# Mutating an antibody Fv against a putative bacterial endonuclease

Target, a putative endonuclease from bacteria (possibly a single domain): MPNAWVYILRCADGSYYVGSARGSDLGKRIAEHQAGAYGGFAASRRPVELAFSEGFDRIEDAVAAERQIKGWSRIKKEALIAGAYDRLRELSRRRRES

Starting antibody Fv, heavy and light variable domains: VH: QVQLKESGPGLVAPSQSLSITCTVSGFRLNVAYINWVRQPPGKGLEWLGMILAGDETFYNSALKSRLSISKDNSKSQVFLKMNSLHTDDTARYYCARFWTASFDYWGQGTTLTVSS VL: DIQMTQSPASLSASVGETVTITCRASGNIKKKLAWYQQKQGKSPQLLVYYANNLADGVPSRFSGSGSGTQYSLKINSLQPEDFGSYYCQHAYNGQYTFGGGTKLEIK

Folding the sequences together gives this model.
Amino acid sequence: MPNAWVYILRCADGSYYVGSARGSDLGKRIAEHQAGAYGGFAASRRPVELAFSEGFDRIEDAVAAERQIKGWSRIKKEALIAGAYDRLRELSRRRRES
Amino acid sequence: QVQLKESGPGLVAPSQSLSITCTVSGFRLNVAYINWVRQPPGKGLEWLGMILAGDETFYNSALKSRLSISKDNSKSQVFLKMNSLHTDDTARYYCARFWTASFDYWGQGTTLTVSS
Amino acid sequence: DIQMTQSPASLSASVGETVTITCRASGNIKKKLAWYQQKQGKSPQLLVYYANNLADGVPSRFSGSGSGTQYSLKINSLQPEDFGSYYCQHAYNGQYTFGGGTKLEIK
Repeated sequence: MPNAWVYILRCADGSYYVGSARGSDLGKRIAEHQAGAYGGFAASRRPVELAFSEGFDRIEDAVAAERQIKGWSRIKKEALIAGAYDRLRELSRRRRES
Repeated sequence: QVQLKESGPGLVAPSQSLSITCTVSGFRLNVAYINWVRQPPGKGLEWLGMILAGDETFYNSALKSRLSISKDNSKSQVFLKMNSLHTDDTARYYCARFWTASFDYWGQGTTLTVSS
Repeated sequence: DIQMTQSPASLSASVGETVTITCRASGNIKKKLAWYQQKQGKSPQLLVYYANNLADGVPSRFSGSGSGTQYSLKINSLQPEDFGSYYCQHAYNGQYTFGGGTKLEIK
């Protein structure tokens, strides 16, 4: 059982919300988002659904992942959701040094 | 309710091209990722490719040169095209919705027979 | 590309028995693995996602486990409706490769 999670929600308008959670019960966190418990971006764009999750042993790693992923473009978030890691590396790297 | 339904030509001659349509309902295509999977008679499942919500595509690397997936969000349709057909391409073709590293809803499939 | 080796290819068991089906990936797929059930003449149905999470409506007698390159599907106390074919699938790195399948038959 992981001790922390990073996750991506797909919102009703097709946008993505990135969050992290301590503890093992990601399902509870998703239900809280559906109830509007956290307000803000995801609550105003309900219903939401889980699009991606990854477990971590340490919360610090989940928070670091959340911070990094929040800053990504939509195409990078979609590559992550699809598990397309080579594509994600291409999108994140300045391969065509311009 | 979520539904996917495939439709295609049924029978095609070798060396010709295949075009199969997946029509979806109960969800919007502009927020969904759709996959194509085939199953030859009596054989296992083979993933063909996926189109993301933002239209980026991924293909089975062994078949990539012959495959093209596209969609029309306004018609709720996803299209699979396959060129240079062989008798080995005879299979049931499915479309399926991507969800959390898995495929949660599948169409009933449509059979393609490649025969002279 | 990561290849999936599923075993056994076929399995005979009686109602009430416990069976285990395994999949081995040629590289670490970081639990990006799903299990599907396919009954004769029907479309596949999702059983397990992310290696060990049951899909909605799947009986608790099914369980998935594993990490890295080794994964298993366990079916406790087989019921008549559990006979059919089972497939694993990885969802790692833009390829969604299925295992070769396991046909589970009633003894």

In the starting complex, the heavy chain reaches target R10, A12, G14 and Y16 and a helical surface bearing I75, E78, I81, A82 and R87. The light chain meets the stretch from target A82 to D86. Numbering is sequential along each chain and follows no antibody convention; residues labelled heavy or light belong to the antibody.

All structures and outcomes here are computed, with predicted complexes judged at their interface, and none is measured. Each variant is compared with the parent sequence, the best design up to that point.

## Heavy E56D and light G94V

Heavy E56, in CDR-H2, lies against target I75 and forms a salt bridge with R87, while light G94, in CDR-L3, only grazes target G83 and A84. The variant ranks higher and becomes the parent sequence.

The shorter heavy D56 keeps the salt bridge. Light V94 rests on target A84 and takes over light N93's backbone hydrogen bond to G83. Added nonpolar contact may explain the gain, although neither mutation is tested alone.

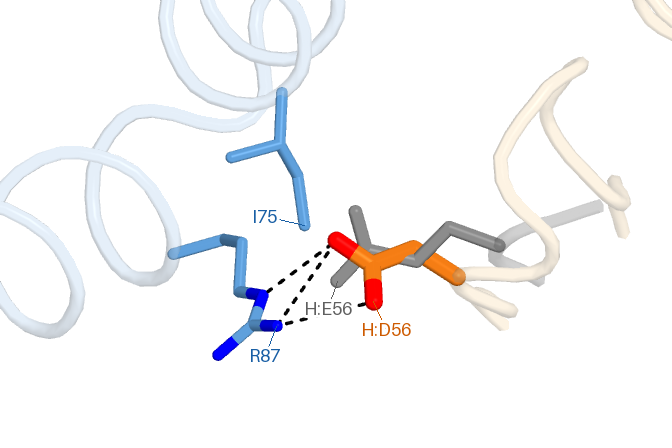
Heavy E56D beside target I75 and R87, with the old side chain gray, the new one orange and target residues blue. Here and below, any dashes link polar atoms that lie close in one sampled model; the discussion ignores those that don't recur across predictions.

## Heavy L52R and A53F

In CDR-H2, heavy L52 leans on target E78, and heavy A53 brushes the same residue. The calculation strongly disfavors this pair.

No reliable placement emerges for the variant. Arginine might seem a natural partner for glutamate, but these larger side chains may not fit so close to the helix.

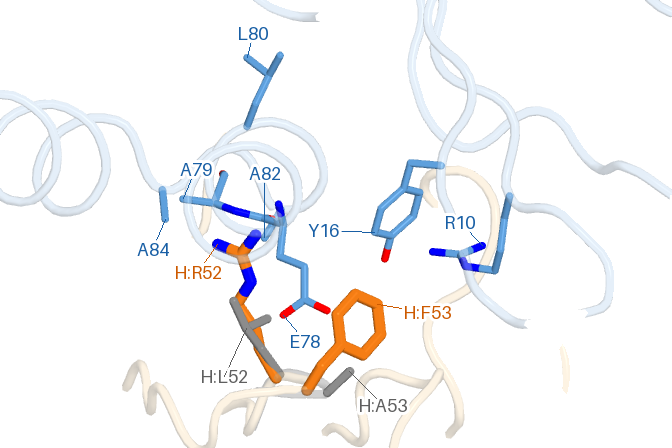
Heavy L52R and A53F, overlaid on the parent's pose, near target E78, A79 and A82.

## Heavy Y33W and light K30I

Heavy Y33, in CDR-H1, hydrogen-bonds to target Y16 and contacts E78 and I81. Light K30, in CDR-L1, forms a salt bridge with target E54. With both replaced, the modelled interface deteriorates.

Heavy W33 extends to target A82 but loses the bond to Y16, and light I30 finds no lasting partner. The bulkier ring or the lost polar contacts could be responsible.

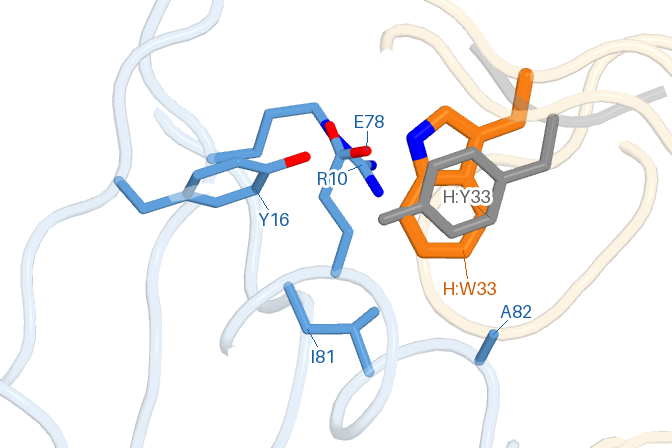
Heavy Y33W among target R10, Y16, E78, I81 and A82.

## Heavy V31D

Heavy V31, in CDR-H1, sits against target G14. Aspartate leaves the ranking essentially unchanged, and the parent sequence stays.

Heavy D31 forms a salt bridge with target R74, whose benefit may be offset by the lost nonpolar contact and the cost of stripping water from the charges.

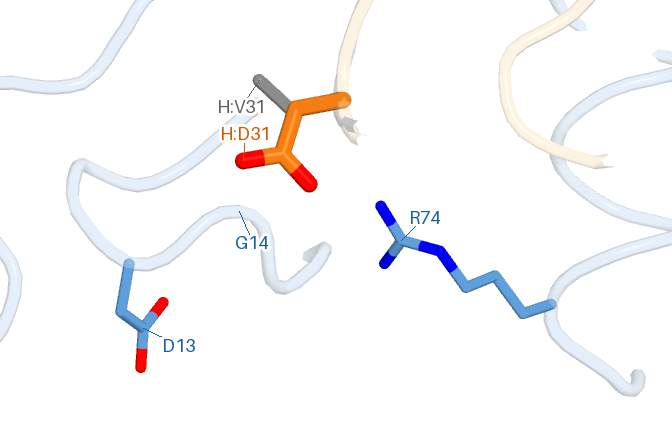
Heavy V31D near target D13, G14 and R74.

## Heavy F58Y, W99R and A101F

Heavy F58, in CDR-H2, contacts target A84 and R87. In CDR-H3, heavy W99 touches and hydrogen-bonds to target R10 and E49, whereas heavy A101 has no stable contact. Together the mutations are predicted to stabilize the complex, and all three are carried forward.

Heavy Y58 keeps the same neighbors. Heavy R99 forms a salt bridge with target E49, despite the like charge of nearby R10, and heavy F101 reaches target F52. Both new interactions plausibly help by engaging the target's strands, but their shares cannot be separated.

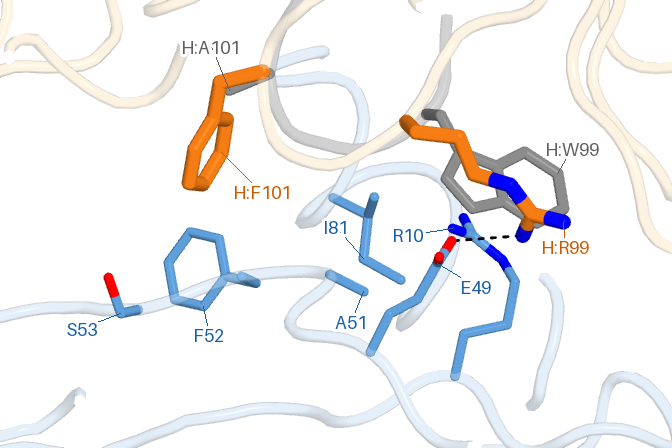
Heavy W99R and A101F near target R10, E49, A51 and F52.

## Heavy F98L

Heavy F98, in CDR-H3, now makes only glancing contact with target I81. Leucine is favored by the calculation and enters the parent sequence.

Heavy L98 itself merely skims target R10. However, heavy Y33 gains contact with R10 and a hydrogen bond to E78, and heavy F101 reaches target L50, while light K30 loses its salt bridge. The effect is probably indirect, with removal of the ring letting neighbors settle.

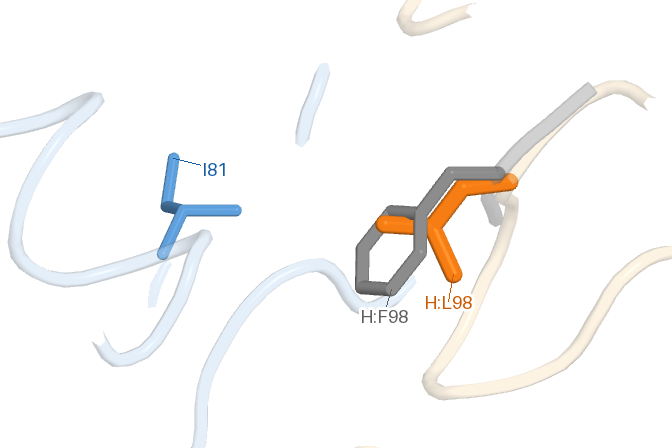
Heavy F98L beside target I81.

## Heavy L52K

Heavy L52 now contacts both target E78 and A82. With lysine here, the design ranks far lower.

The complex cannot be modelled with confidence. This single mutation, like the earlier arginine variant, suggests that the position needs nonpolar packing and accommodates a long, charged side chain poorly.

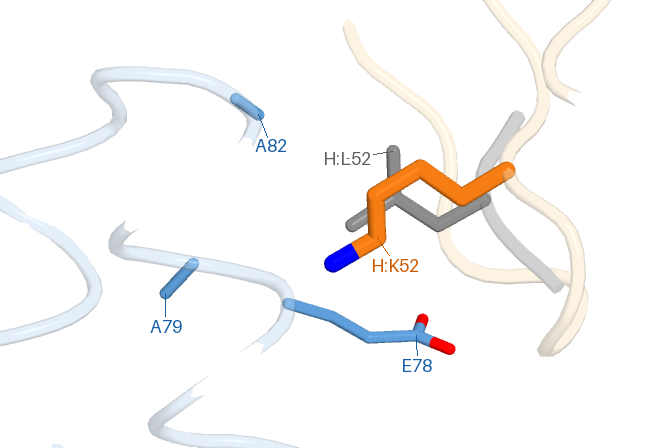
Heavy L52K near target E78, A79 and A82.

## Heavy D56N and T100V

Heavy D56 touches target I75 and pairs with R87. Heavy T100, in CDR-H3, lies against target L50 and hydrogen-bonds to its backbone. The modelled interface deteriorates sharply.

Heavy N56 trades the salt bridge for a hydrogen bond to target E78, with which heavy Y33 loses contact. Heavy V100, lacking a hydroxyl, cannot keep the bond to L50 and hardly reaches it. Either disruption could contribute.

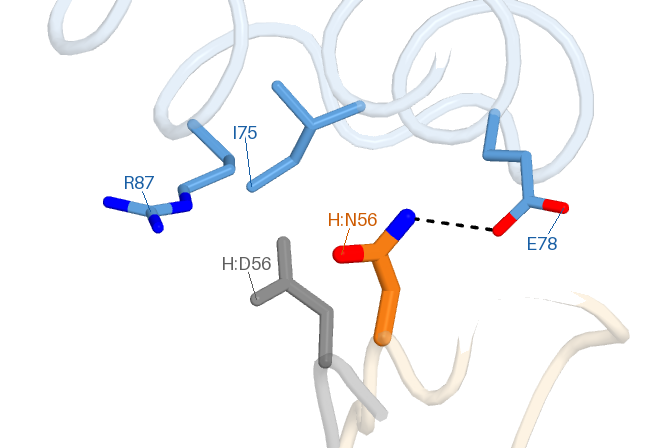
Heavy D56N with target I75, E78 and R87.

## Heavy L98I and F101Y

Heavy L98 skims target R10, and heavy F101 covers target L50, A51 and F52. The variant ranks level with the parent sequence, which is retained.

Heavy I98 remains marginal. Heavy Y101 keeps target F52 and hydrogen-bonds to the backbone of A51 and S53, apparently an even exchange of packing for polar contact.

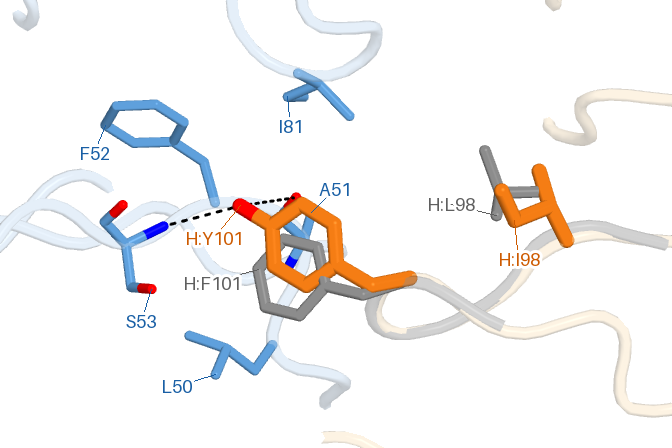
Heavy F101Y and L98I near target L50, A51, F52, S53 and I81.

## Light V94K

Light V94 rests on target A84, with its backbone bonded to that of G83. Lysine is predicted to destabilize the complex severely.

The prediction yields no dependable arrangement. A long, charged side chain is probably ill suited to this close approach to a small-residue loop.

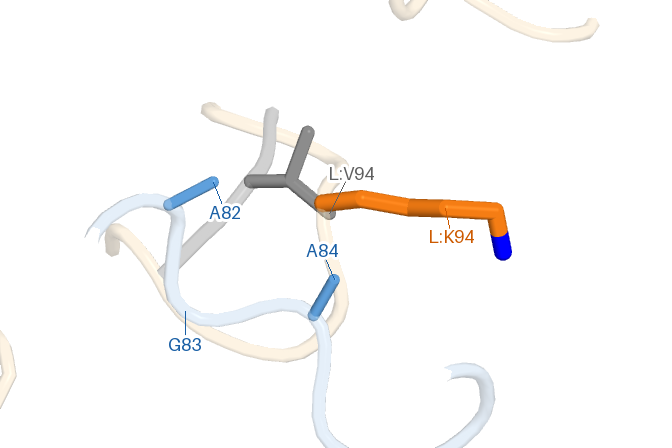
Light V94K beside target A82, G83 and A84.

## Heavy Y33F, D56V and L98Q

Heavy Y33 contacts target R10, E78 and I81 and hydrogen-bonds to Y16 and E78. Heavy D56 meets target I75 and R87, and heavy L98 grazes R10. The calculation shows no real preference, so the parent sequence stands.

Heavy F33 retains target E78 and I81 without hydrogen bonds, heavy V56 disengages, and heavy Q98 remains marginal. Unless compensated, perhaps by heavy M50 newly touching target A82, the lost hydroxyl and salt bridge seem dispensable. This casts suspicion on heavy T100V in the earlier pair.

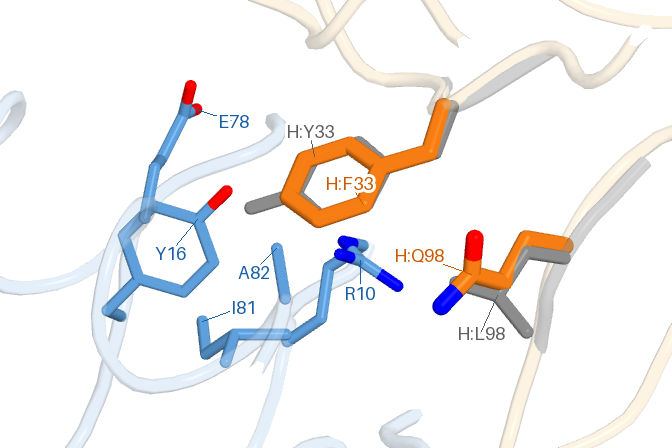
Heavy Y33F and L98Q among target R10, Y16, E78, I81 and A82.

## Light N93H and Y96H

In CDR-L3, light N93 contacts target G83 and Y85, and light Y96 hydrogen-bonds to the backbone of target A82. The histidines make no appreciable difference to the ranking and are not kept.

Light H93 holds on to target Y85, while light H96 scarcely reaches A82. Gains elsewhere, including a hydrogen bond from the light Y92 backbone to Y85, may compensate.

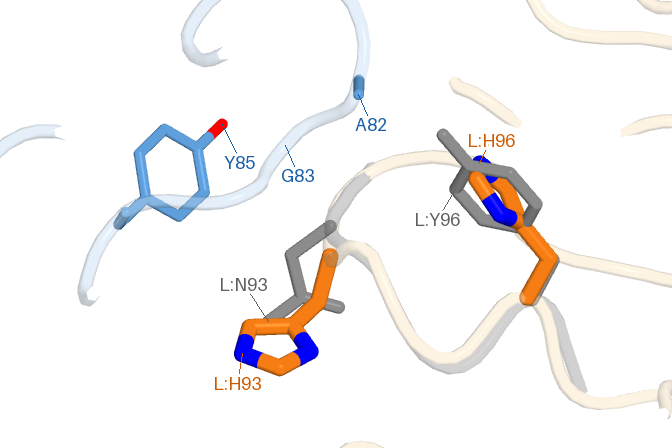
Light N93H and Y96H near target A82, G83 and Y85.

## Heavy Y33F and F101V, light Y92I

Heavy Y33 spans target R10, Y16, E78 and I81, heavy F101 covers target L50 to F52, and light Y92, in CDR-L3, brushes target G83 and Y85. This combination ranks lower.

Heavy F33 again keeps target E78 and I81, light I92 stays peripheral, and heavy V101 loses hold of the strand. Since heavy Y33F was tolerated in another combination, the missing ring at heavy 101 is the likeliest cause.

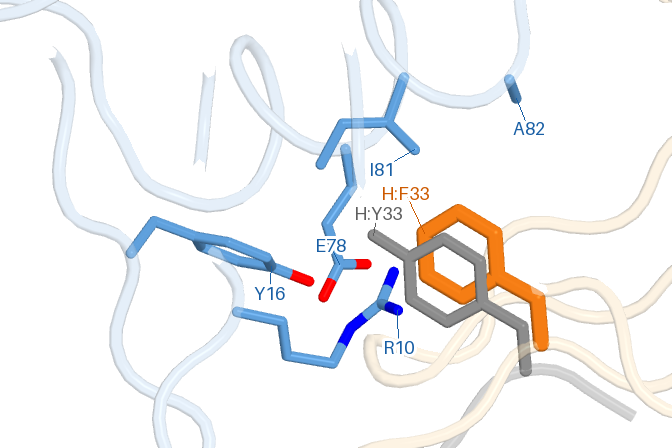
Heavy Y33F with target R10, Y16, E78, I81 and A82.

## Heavy G54K and Y58I

Heavy G54, in CDR-H2, hydrogen-bonds through its backbone to target E78, and heavy Y58 lies across target A84 and R87. The variant is disfavored by the calculation.

Heavy K54 preserves the backbone bond but brings its charge close to target R74, while heavy I58 no longer reaches R87. Repulsion, reduced packing or both may account for the decline.

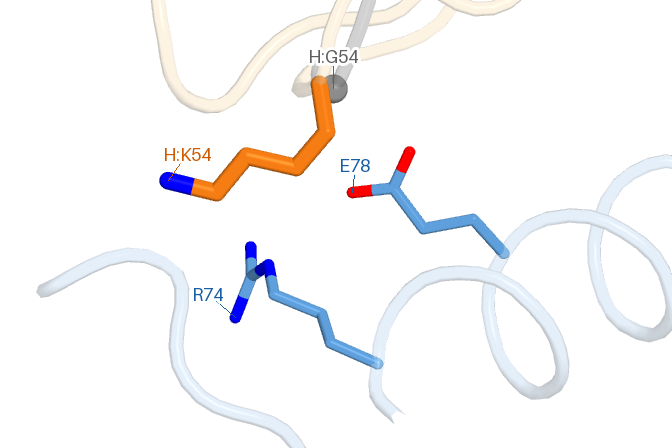
Heavy G54K beside target R74 and E78.

## Heavy L52I

Heavy L52 lies against target E78 and A82. Isoleucine ranks about the same, leaving the parent sequence in place.

Heavy I52 keeps only target E78. Heavy Y33 picks up A82 and exchanges its earlier hydrogen bonds for one to the E78 backbone. Similar size and nonpolar character probably explain why isoleucine succeeds in preserving the modelled interface where lysine does not.

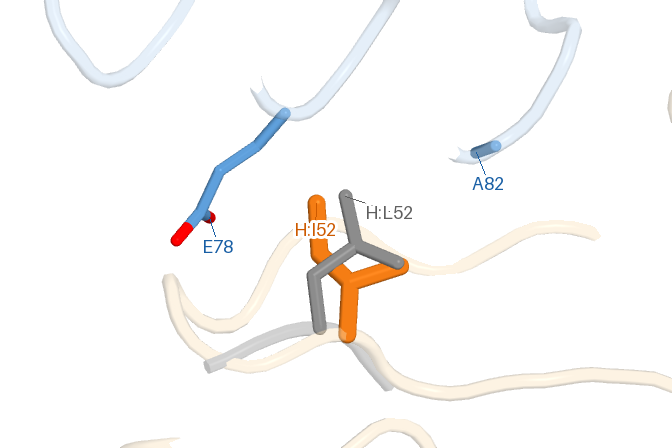
Heavy L52I next to target E78 and A82.

## The resulting design

The best design carries heavy E56D, F58Y, F98L, W99R and A101F with light G94V. It ranks far higher than the start, and its interface is predicted with confidence.

Final sequence: VH: QVQLKESGPGLVAPSQSLSITCTVSGFRLNVAYINWVRQPPGKGLEWLGMILAGDDTYYNSALKSRLSISKDNSKSQVFLKMNSLHTDDTARYYCARLRTFSFDYWGQGTTLTVSS VL: DIQMTQSPASLSASVGETVTITCRASGNIKKKLAWYQQKQGKSPQLLVYYANNLADGVPSRFSGSGSGTQYSLKINSLQPEDFGSYYCQHAYNVQYTFGGGTKLEIK

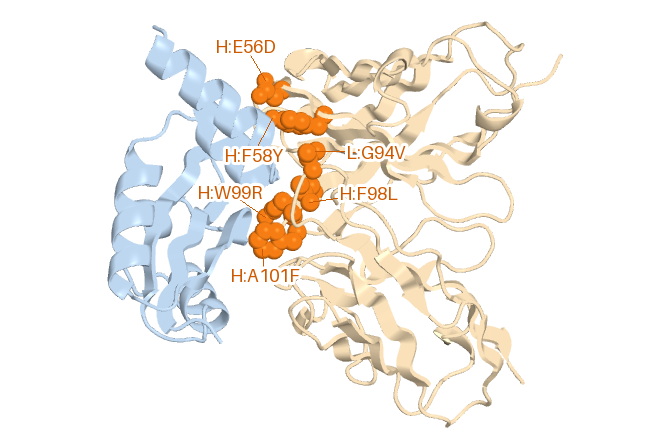
The whole final complex, with the target pale blue, the antibody pale orange and side chains that differ from the start as orange spheres.

## What the target wants from a binder

Along the target surface from E78 to R87, the predictions favor compact nonpolar side chains: leucine or isoleucine at heavy 52, and valine at light 94. They favor tyrosine, or possibly phenylalanine, at heavy 33 over target E78 and I81, and an aromatic ring at heavy 58 across A84 and R87. Aspartate at heavy 56 pairs with R87 but appears replaceable.

On the strand from target E49 to F52, the favored arrangement is arginine at heavy 99, threonine at heavy 100 for its hydrogen bond to the L50 backbone, and phenylalanine or tyrosine at heavy 101. These preferences come from combined mutations and are less certain than that for leucine over phenylalanine at heavy 98.

The predictions argue most clearly against long, positively charged side chains at heavy 52 and light 94. More tentatively, they discourage lysine at heavy 54 near target R74, tryptophan at heavy 33, and valine at heavy 100 or 101.